Side-chain swaps in a nanobody against a bacterial lysozyme inhibitor domain

The target was a C-type lysozyme inhibitor domain-containing protein from Rhodoferax sediminis. Its site combined strands bearing aromatic, aliphatic and charged side chains with loops that offered backbone groups for hydrogen bonding.

Target sequence: MAATLAGCATPGVHQGTGQAATVIASFVYRCESGRIIEAAYRADGTAAVRYAEQTHLMHVAVSGSGARYVGDGLEWWTKGTGAGAPGTLLRHSADDTTGAVIESCVQKQGRSP

Starting nanobody, 113 residues: DVQLQASGGGSVQAGGSLRLSCVASQNISIFSNMGWYRQVPGSQRERVALIIKFGSHYAGSVEGRFTISRDNAKNSIYLQMNNLKPEDSAVYYCRANGDDSYWGQGTQVTVSS

Modelled complex:
């Protein structure tokens, strides 16, 4: 698997078009299913989470430990950074409850592309 | 058909402790995650703690005071609640998510000042 990531993107100011916020970290996760999740974390508290050929824009939500993102009927939970750090993709139910795990993943150690 | 039986609620003075138990009628390995929610009359259920394969997540208001744990051999999860506060008073419900999702019946926790 790939080594360490440095997900720092060039800072950007959004003007006129509703552009995505500056990416401040980007990581790749290997899931138990064999699939990959690519998550780009942004300065405005959003995350672009790519899974199964789709990219989901998620927003940070209240969490006591680690980070929790919610969007598109999904939740993305992480704790820490670095190779082996866990990432879990879950369903997010319409009644604002957390549903079943879709993927259990670990951050890959790798180079930034 | 899965049944979840929550128990361990009761009345306690502020600063005290309680341990909630939730026993499943089937092997809990079939669930991708389990957790605890709580509800005060007139409010939506609040997520308290969730346990997944590689970790646990807590509401900010209970972090450091509550600990969720799992015992697969007893088909149970637990919520150890320490340093209880009056705002922790609620009906506590366990939840399990797998192919289907289930709620237990609640157990009342009452914390008096």
């Amino acid at each position: 698997m790939a080594a360490t990531l440095a997900g720092c993107a060039t800072p950007g100011v959004h003007q006129g078009t509703g552009q995505a916020a500056t990416v401040i970290a980007s990581f790749v996760y290997r899931c138990e299913s064999g699939r990959i999740i690519e998550a780009a974390y942004r300065a405005d508290g959003t995350a672009a989470v790519r899974y199964a050929e789709q990219t989901h824009l998620m927003h940070v939500a209240v969490s006591g430990s680690g980070a929790r993102y919610v969007g598109d009927g999904l939740e993305w939970w992480t704790k820490g950074t670095g190779a082996g750090a866990p990432g879990t993709l879950l369903r997010h139910s319409a009644d604002d409850t957390t549903g079943a795990v879709i993927e259990s993943c670990v951050q890959k150690q790798g180079r930034s592309p | 058909d899965v049944q979840l039986q929550a128990s361990g609620g009761g009345s306690v003075q502020a600063g005290g402790s309680l341990r909630l138990s939730c026993v499943a009628s089937q092997n809990i390995s079939i669930f991708s995650n389990m957790g605890w929610y709580r509800q005060v009359p007139g409010s939506q259920r609040e997520r308290v703690a969730l346990i997944i394969k590689f970790g646990s997540h807590y509401a900010g208001s209970v972090e450091g005071r509550f600990t969720i744990s799992r015992d697969n051999a007893k088909n149970s999860i637990y919520l150890q609640m320490n340093n209880l506060k009056p705002e922790d008073s609620a009906v506590y419900y366990c939840r399990a998510n797998g192919d289907d999702s289930y709620w237990g019946q609640g157990t009342q926790v009452t914390v008096s000042s």

Numbering is sequential along each chain and follows no antibody scheme. All structures and binding effects came from computation, and none was measured.

At the start, the binder's Ser32 and Asn33 in CDR1, Asn97 in CDR3, and framework residues Tyr37, Arg47 and Trp103 met the target loop from Asp96 to Val101. In CDR2, Leu50 and His57 lay against target Trp77, and Lys53 formed a salt bridge with target Glu32. Each variant was made from the best design so far, called the working design, and compared with it.

Predicted binding by the Phe54→Trp variant resembled that of the working design. In CDR2, phenylalanine had only grazed target Glu32, whereas the larger indole lay against target Trp77, Thr78, Lys79, Pro86 and Thr88 and hydrogen-bonded to Thr88. The added contacts brought no clear benefit, and the swap was not kept.

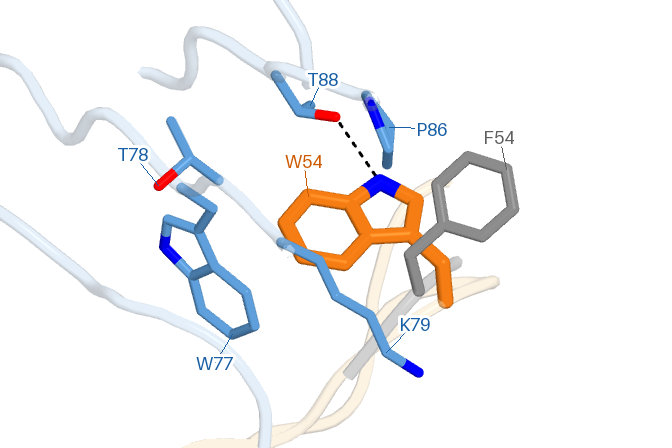
Phe54→Trp, with the old binder laid onto the new pose, showing the old side chain in gray, the new in orange, and target Trp77, Thr78, Lys79, Pro86 and Thr88 in blue. The close-ups each come from a single predicted structure, whose polar contacts are dashed; the text goes by what most predictions agree on, which may be fewer bonds.

Relative to the working design, Ser32→Asn made the predicted interaction weaker. Serine had rested against target Val101 and hydrogen-bonded to its backbone. The variant could not be placed reliably, but the longer amide may have been unable to bond at such close range.

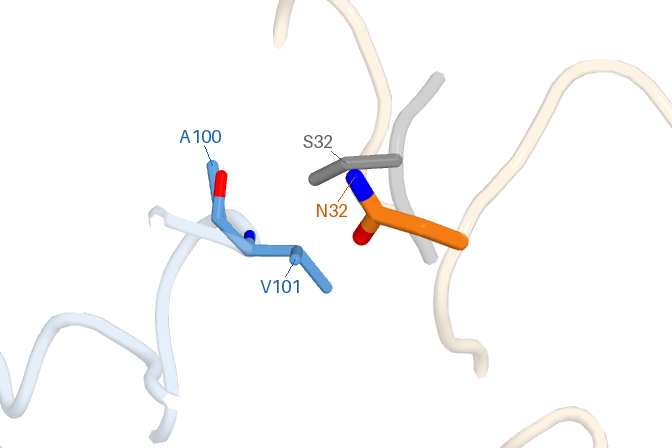
Ser32→Asn, shown with target Ala100 and Val101.

In the Ala59→Pro variant, modelled recognition of the target was poorer. This CDR2 alanine had no lasting target contact, and the variant's pose was uncertain, so contacts did not explain the loss. Proline may have strained the neighboring backbone.

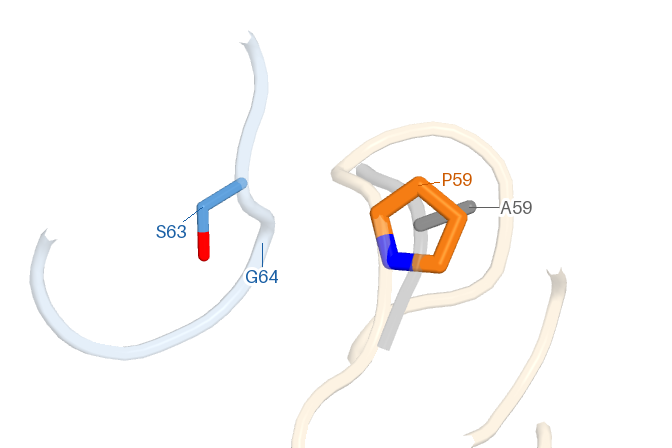
Ala59→Pro, laid onto the earlier design's pose, with target Ser63 and Gly64.

Predicted binding by the Phe54→Tyr variant surpassed that of the working design. Where phenylalanine had brushed target Glu32, tyrosine settled against target Pro86, and binder Ser56 gained a backbone hydrogen bond to target Lys79. A ring with a polar tip, less bulky than tryptophan, perhaps let CDR2 sit better on this partly charged surface. This variant became the working design.

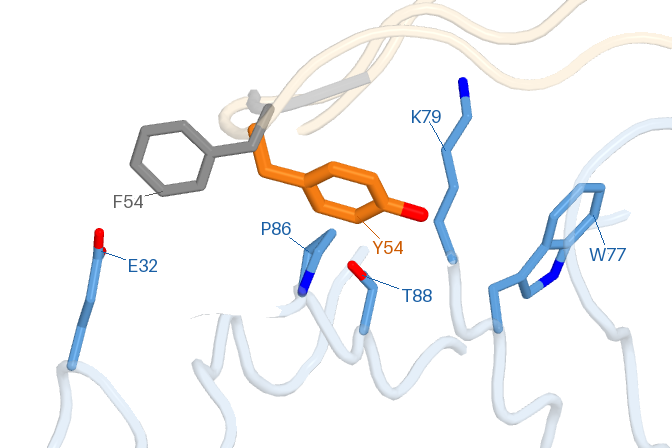
Phe54→Tyr, shown with target Glu32, Trp77, Lys79, Pro86 and Thr88.

Against this new working design, Ile52→Ser made the computed interaction far weaker. The CDR2 isoleucine had leaned on target Thr88, and with serine no dependable pose emerged. A small polar group probably could not replace its nonpolar packing.

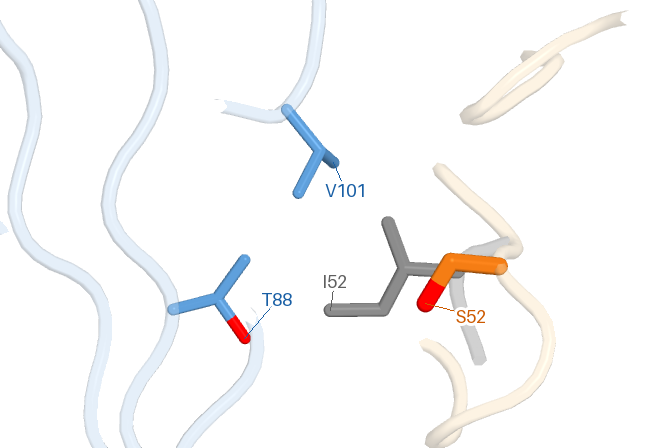
Ile52→Ser, laid onto the earlier pose, with target Thr88 and Val101.

In the variant combining Leu50→Tyr and Lys53→Tyr, predicted recognition was much poorer. Leucine had lightly touched target Leu90 and Thr98, while lysine had lain against target Glu32 and paired with its charge. The new contacts were uncertain, and either the loss of that charge or crowding by the rings could have been responsible.

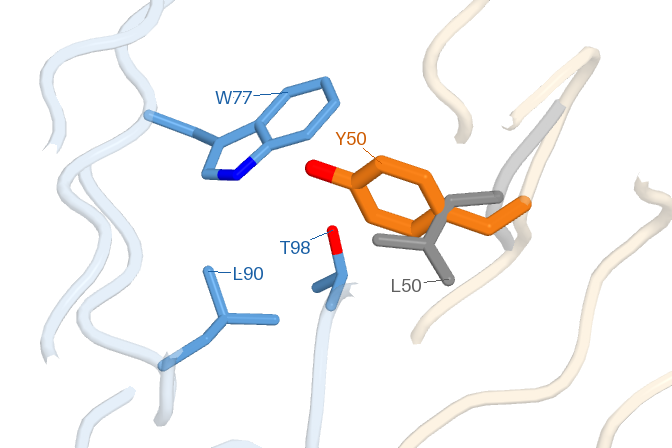
Leu50→Tyr, laid onto the earlier pose, with target Trp77, Leu90 and Thr98.

With Asn33→Asp and Ser56→Pro, predicted binding trailed far behind that of the working design. Asparagine had hydrogen-bonded to the backbone of target Gly99 and touched Val101, and Ser56 had made the backbone bond to target Lys79. No reliable pose was found. Aspartate's side chain and proline's backbone both lack a hydrogen-bond donor, so either swap might have broken a link.

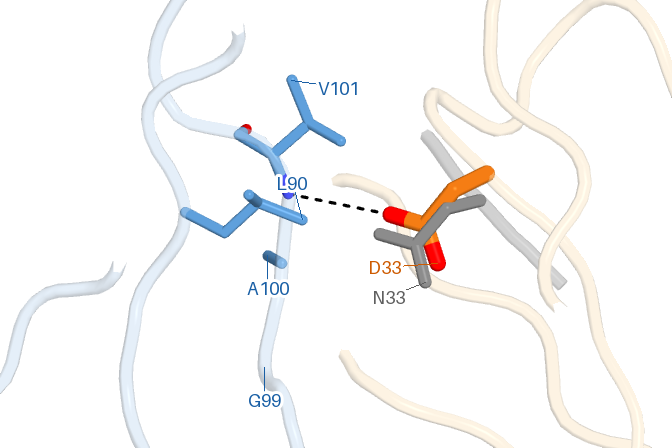
Asn33→Asp, shown with target Leu90, Gly99, Ala100 and Val101.

Together, Ser32→Arg and Asn33→Tyr made the modelled interaction far weaker than the working design's. The original CDR1 pair had held the target backbone at Val101 and Gly99. The variant had no convincing placement, plausibly because large side chains could not fit so near the loop.

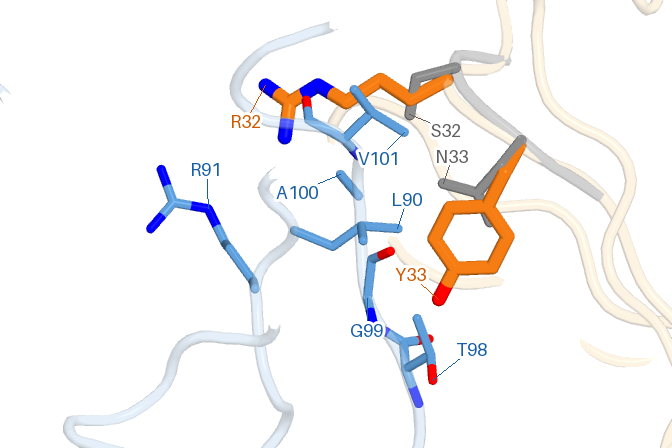
Ser32→Arg and Asn33→Tyr, laid onto the earlier pose, with target Leu90, Arg91 and Thr98 through Val101.

In the Ser32→Ile variant, predicted recognition was much poorer. Isoleucine might seem a good partner for target Val101, but it added branched bulk and removed the hydroxyl that had bonded to that residue's backbone. Either could account for the loss, as the new contacts were unresolved.

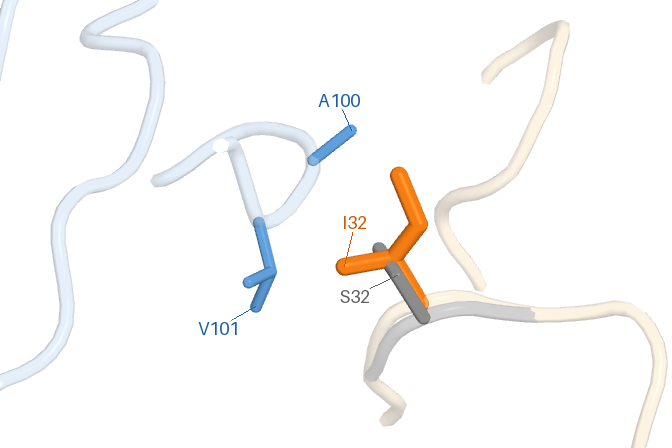
Ser32→Ile, laid onto the earlier pose, with target Ala100 and Val101.

Computed binding by the His57→Trp variant fell far short of the working design's. Histidine had rested on target Trp77, and the variant took up no trustworthy pose. The space beside the target's indole may have been too tight for another.

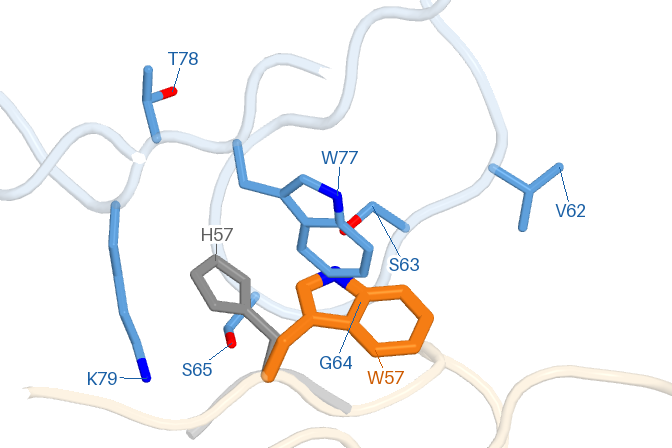
His57→Trp, laid onto the earlier pose, with target Val62 through Ser65 and Trp77 through Lys79.

Relative to the working design, Asn33→Gly with His57→Tyr made the predicted interaction far weaker. Glycine removed the amide that had bonded to the backbone of target Gly99, and tyrosine enlarged the ring that had met target Trp77. The pose was uncertain, and the two effects could not be separated.

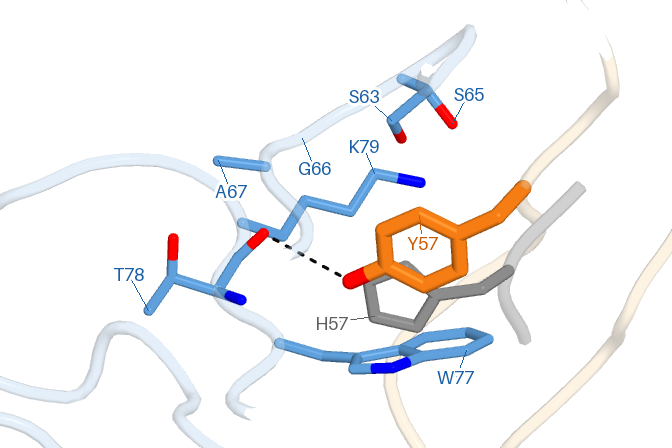
His57→Tyr, shown with target Ser63, Ser65 through Ala67 and Trp77 through Lys79.

In the His57→Val variant, predicted recognition was intact. Valine lay against target Trp77 as histidine had, although binder Arg47 lost its contact with that ring and binder Ser56 its bond to target Lys79. Modest size thus seemed to matter more than aromaticity here. The working design kept histidine.

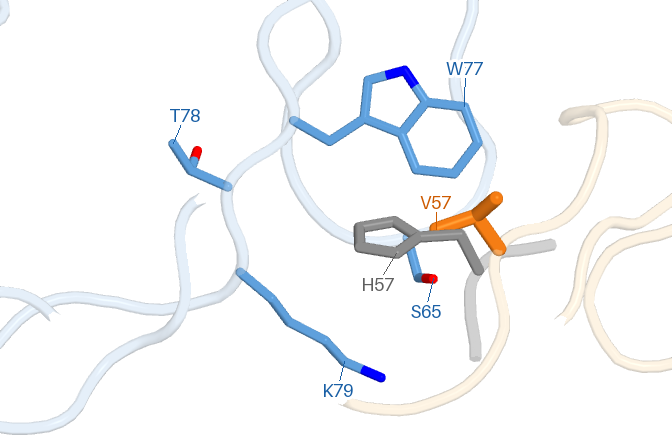
His57→Val, shown with target Ser65, Trp77, Thr78 and Lys79.

With Ser56→Thr and Tyr58→Trp, modelled binding resembled that of the working design. These CDR2 positions gave up backbone hydrogen bonds to target Lys79 and Gly64 for glancing contacts, threonine with target Ser65 and tryptophan with Ser63 and Gly64. Binder Ile52 gained contact with target Trp77 as binder Arg47 lost it. The changes may have offset one another, and neither swap was kept.

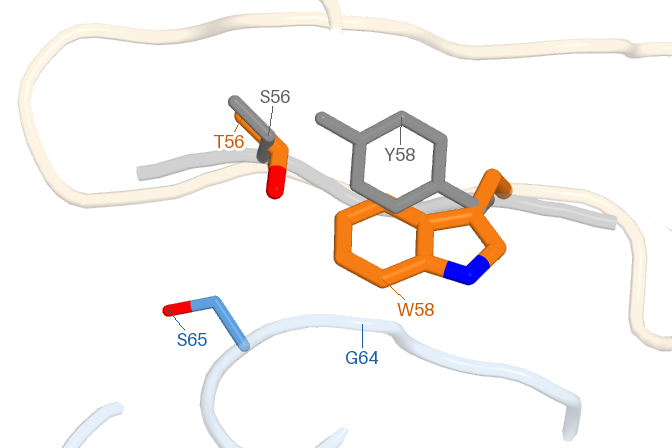
Ser56→Thr and Tyr58→Trp, with the old binder laid onto the new pose, beside target Gly64 and Ser65.

The pair Leu50→Val and Arg95→Gly made the predicted interaction far weaker than the working design's. Leucine had skimmed target Leu90 and Thr98, and the CDR3 arginine had skimmed target Ser93, Thr97 and Thr98. Such light contacts hardly explained the loss. The variant could not be positioned with confidence, and the smaller residues may have left the binder's own surface less well supported.

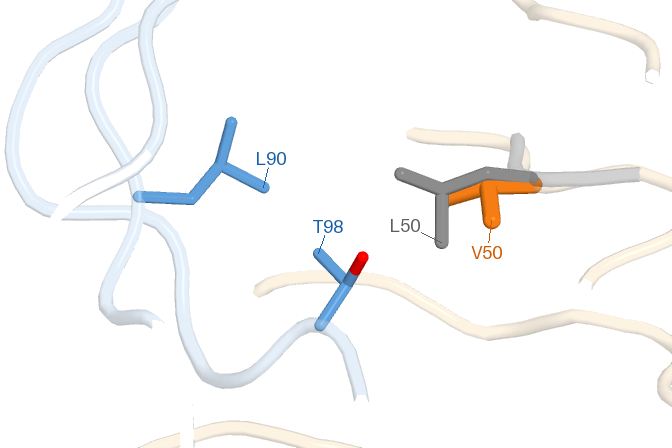
Leu50→Val, laid onto the earlier pose, with target Leu90 and Thr98.

In the variant with Leu50→Gln and Ile52→Thr, computed recognition was much poorer. Leucine near target Leu90 and isoleucine on target Thr88 both gave way to polar residues, whose contacts remained undefined. Burying polar groups against the strands may have been costly, though neither swap could be singled out.

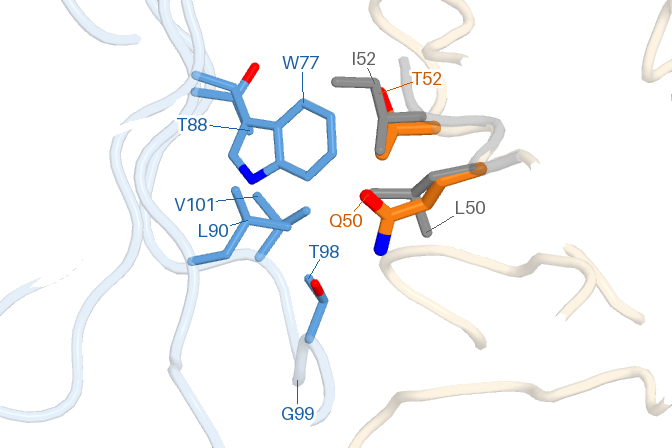
Leu50→Gln and Ile52→Thr, laid onto the earlier pose, with target residues including Trp77, Thr88, Leu90 and Thr98.

Predicted binding by the Ser32→Ala variant trailed that of the working design by a wide margin. Alanine lacked the hydroxyl that had bonded to the backbone of target Val101, and it gave no reliable pose. Since crowding could hardly explain this loss, the results with alanine, asparagine and isoleucine together suggested a need for a short hydrogen-bonding side chain.

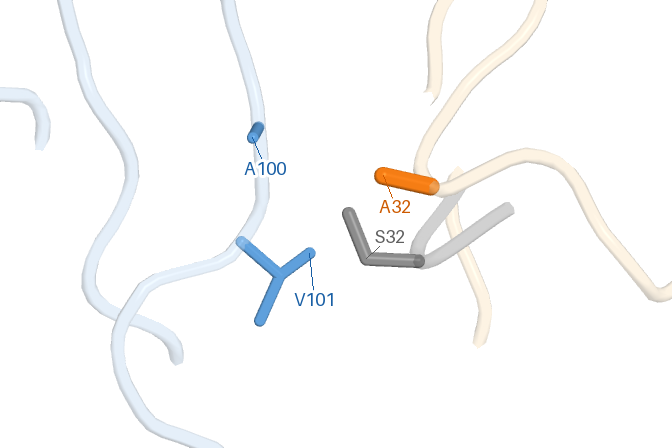
Ser32→Ala, shown with target Ala100 and Val101.

Relative to the working design, Tyr54→His with Asn97→Ile made the modelled interaction far weaker. Tyrosine had lain on target Pro86, while asparagine had bonded to the backbone of target Thr98 and nestled against Gly99 and Ala100. The variant's placement was doubtful, and the cause could have been the smaller ring, a branched hydrocarbon facing polar backbone, or both.

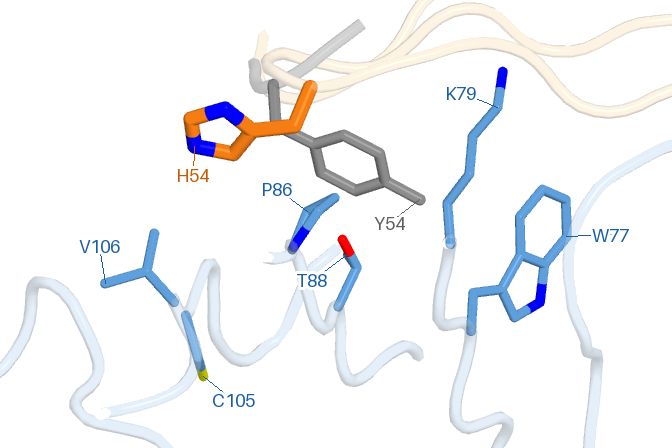
Tyr54→His, shown with target residues including Trp77, Lys79, Pro86 and Thr88.

In the variant with Ile30→Arg and Ile52→Pro, predicted recognition was far better. Position 30 in CDR1 made no lasting target contact before or after. At position 52, proline rested on target Trp77, whereas isoleucine had met Thr88. Binder His57 gained contact with target Arg68, binder Arg47 left target Trp77 and bonded to the backbone of Asp96, and binder Asn97 lost its bond to target Thr98. Proline fits well against aromatic rings and may also have stiffened CDR2 while keeping the position nonpolar, unlike serine or threonine. Neither swap was tested alone, however, and both entered the working design.

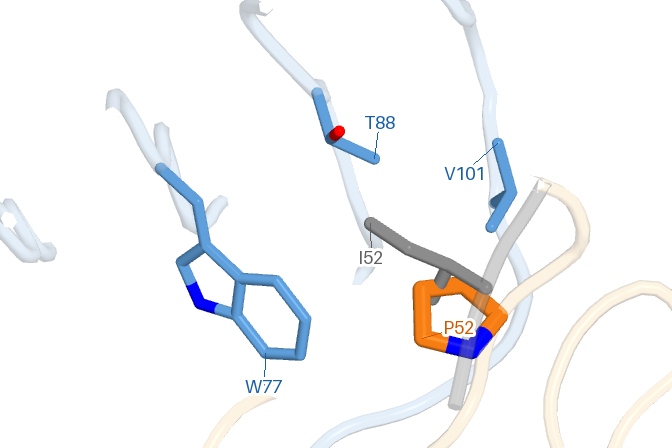
Ile52→Pro, shown with target Trp77, Thr88 and Val101.

The best design overall carried Ile30→Arg, Ile52→Pro and Phe54→Tyr. It was predicted to bind far better than the starting nanobody, with moderate confidence in the modelled interface.

Final sequence: DVQLQASGGGSVQAGGSLRLSCVASQNISRFSNMGWYRQVPGSQRERVALIPKYGSHYAGSVEGRFTISRDNAKNSIYLQMNNLKPEDSAVYYCRANGDDSYWGQGTQVTVSS

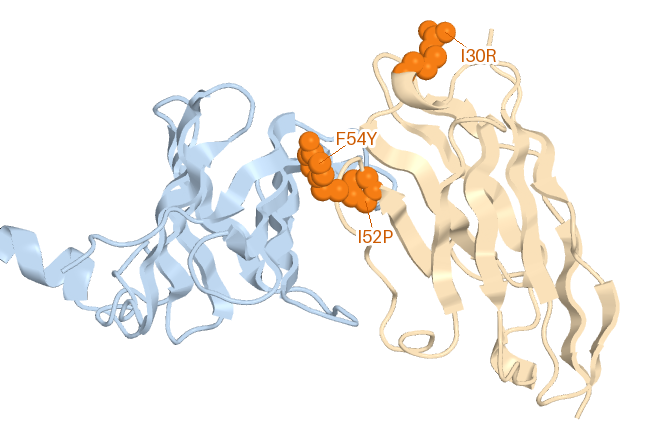
The whole final complex, with the target in pale blue, the binder in pale orange, and side chains differing from the start as orange spheres.

Along the target's Asp96 to Val101 loop, the predictions favored compact polar side chains. Binder Ser32, bonded to the backbone of target Val101, was the clearest case, as every replacement fared worse. Binder Asn33 and Asn97 also lined this loop, although they were changed only in paired swaps. The framework's Tyr37, Arg47 and Trp103 completed the grip and were never varied.

Around target Trp77, the predictions favored moderately sized side chains able to pack closely: nonpolar Leu50 and Pro52, the latter accompanied by Arg30, and histidine or valine at position 57. Target Glu32 was met by the positive charge of binder Lys53 and by Tyr54, the preferred ring at its position, which in the final model hydrogen-bonded to that glutamate and touched target Ser104. Binder Ser56 and Tyr58 added backbone bonds but tolerated a joint swap. The predictions argued against bulk or loss of the hydroxyl at position 32, large rings at 57, small polar residues at 52 and proline at 59, and they did not reward extra contacts for their own sake.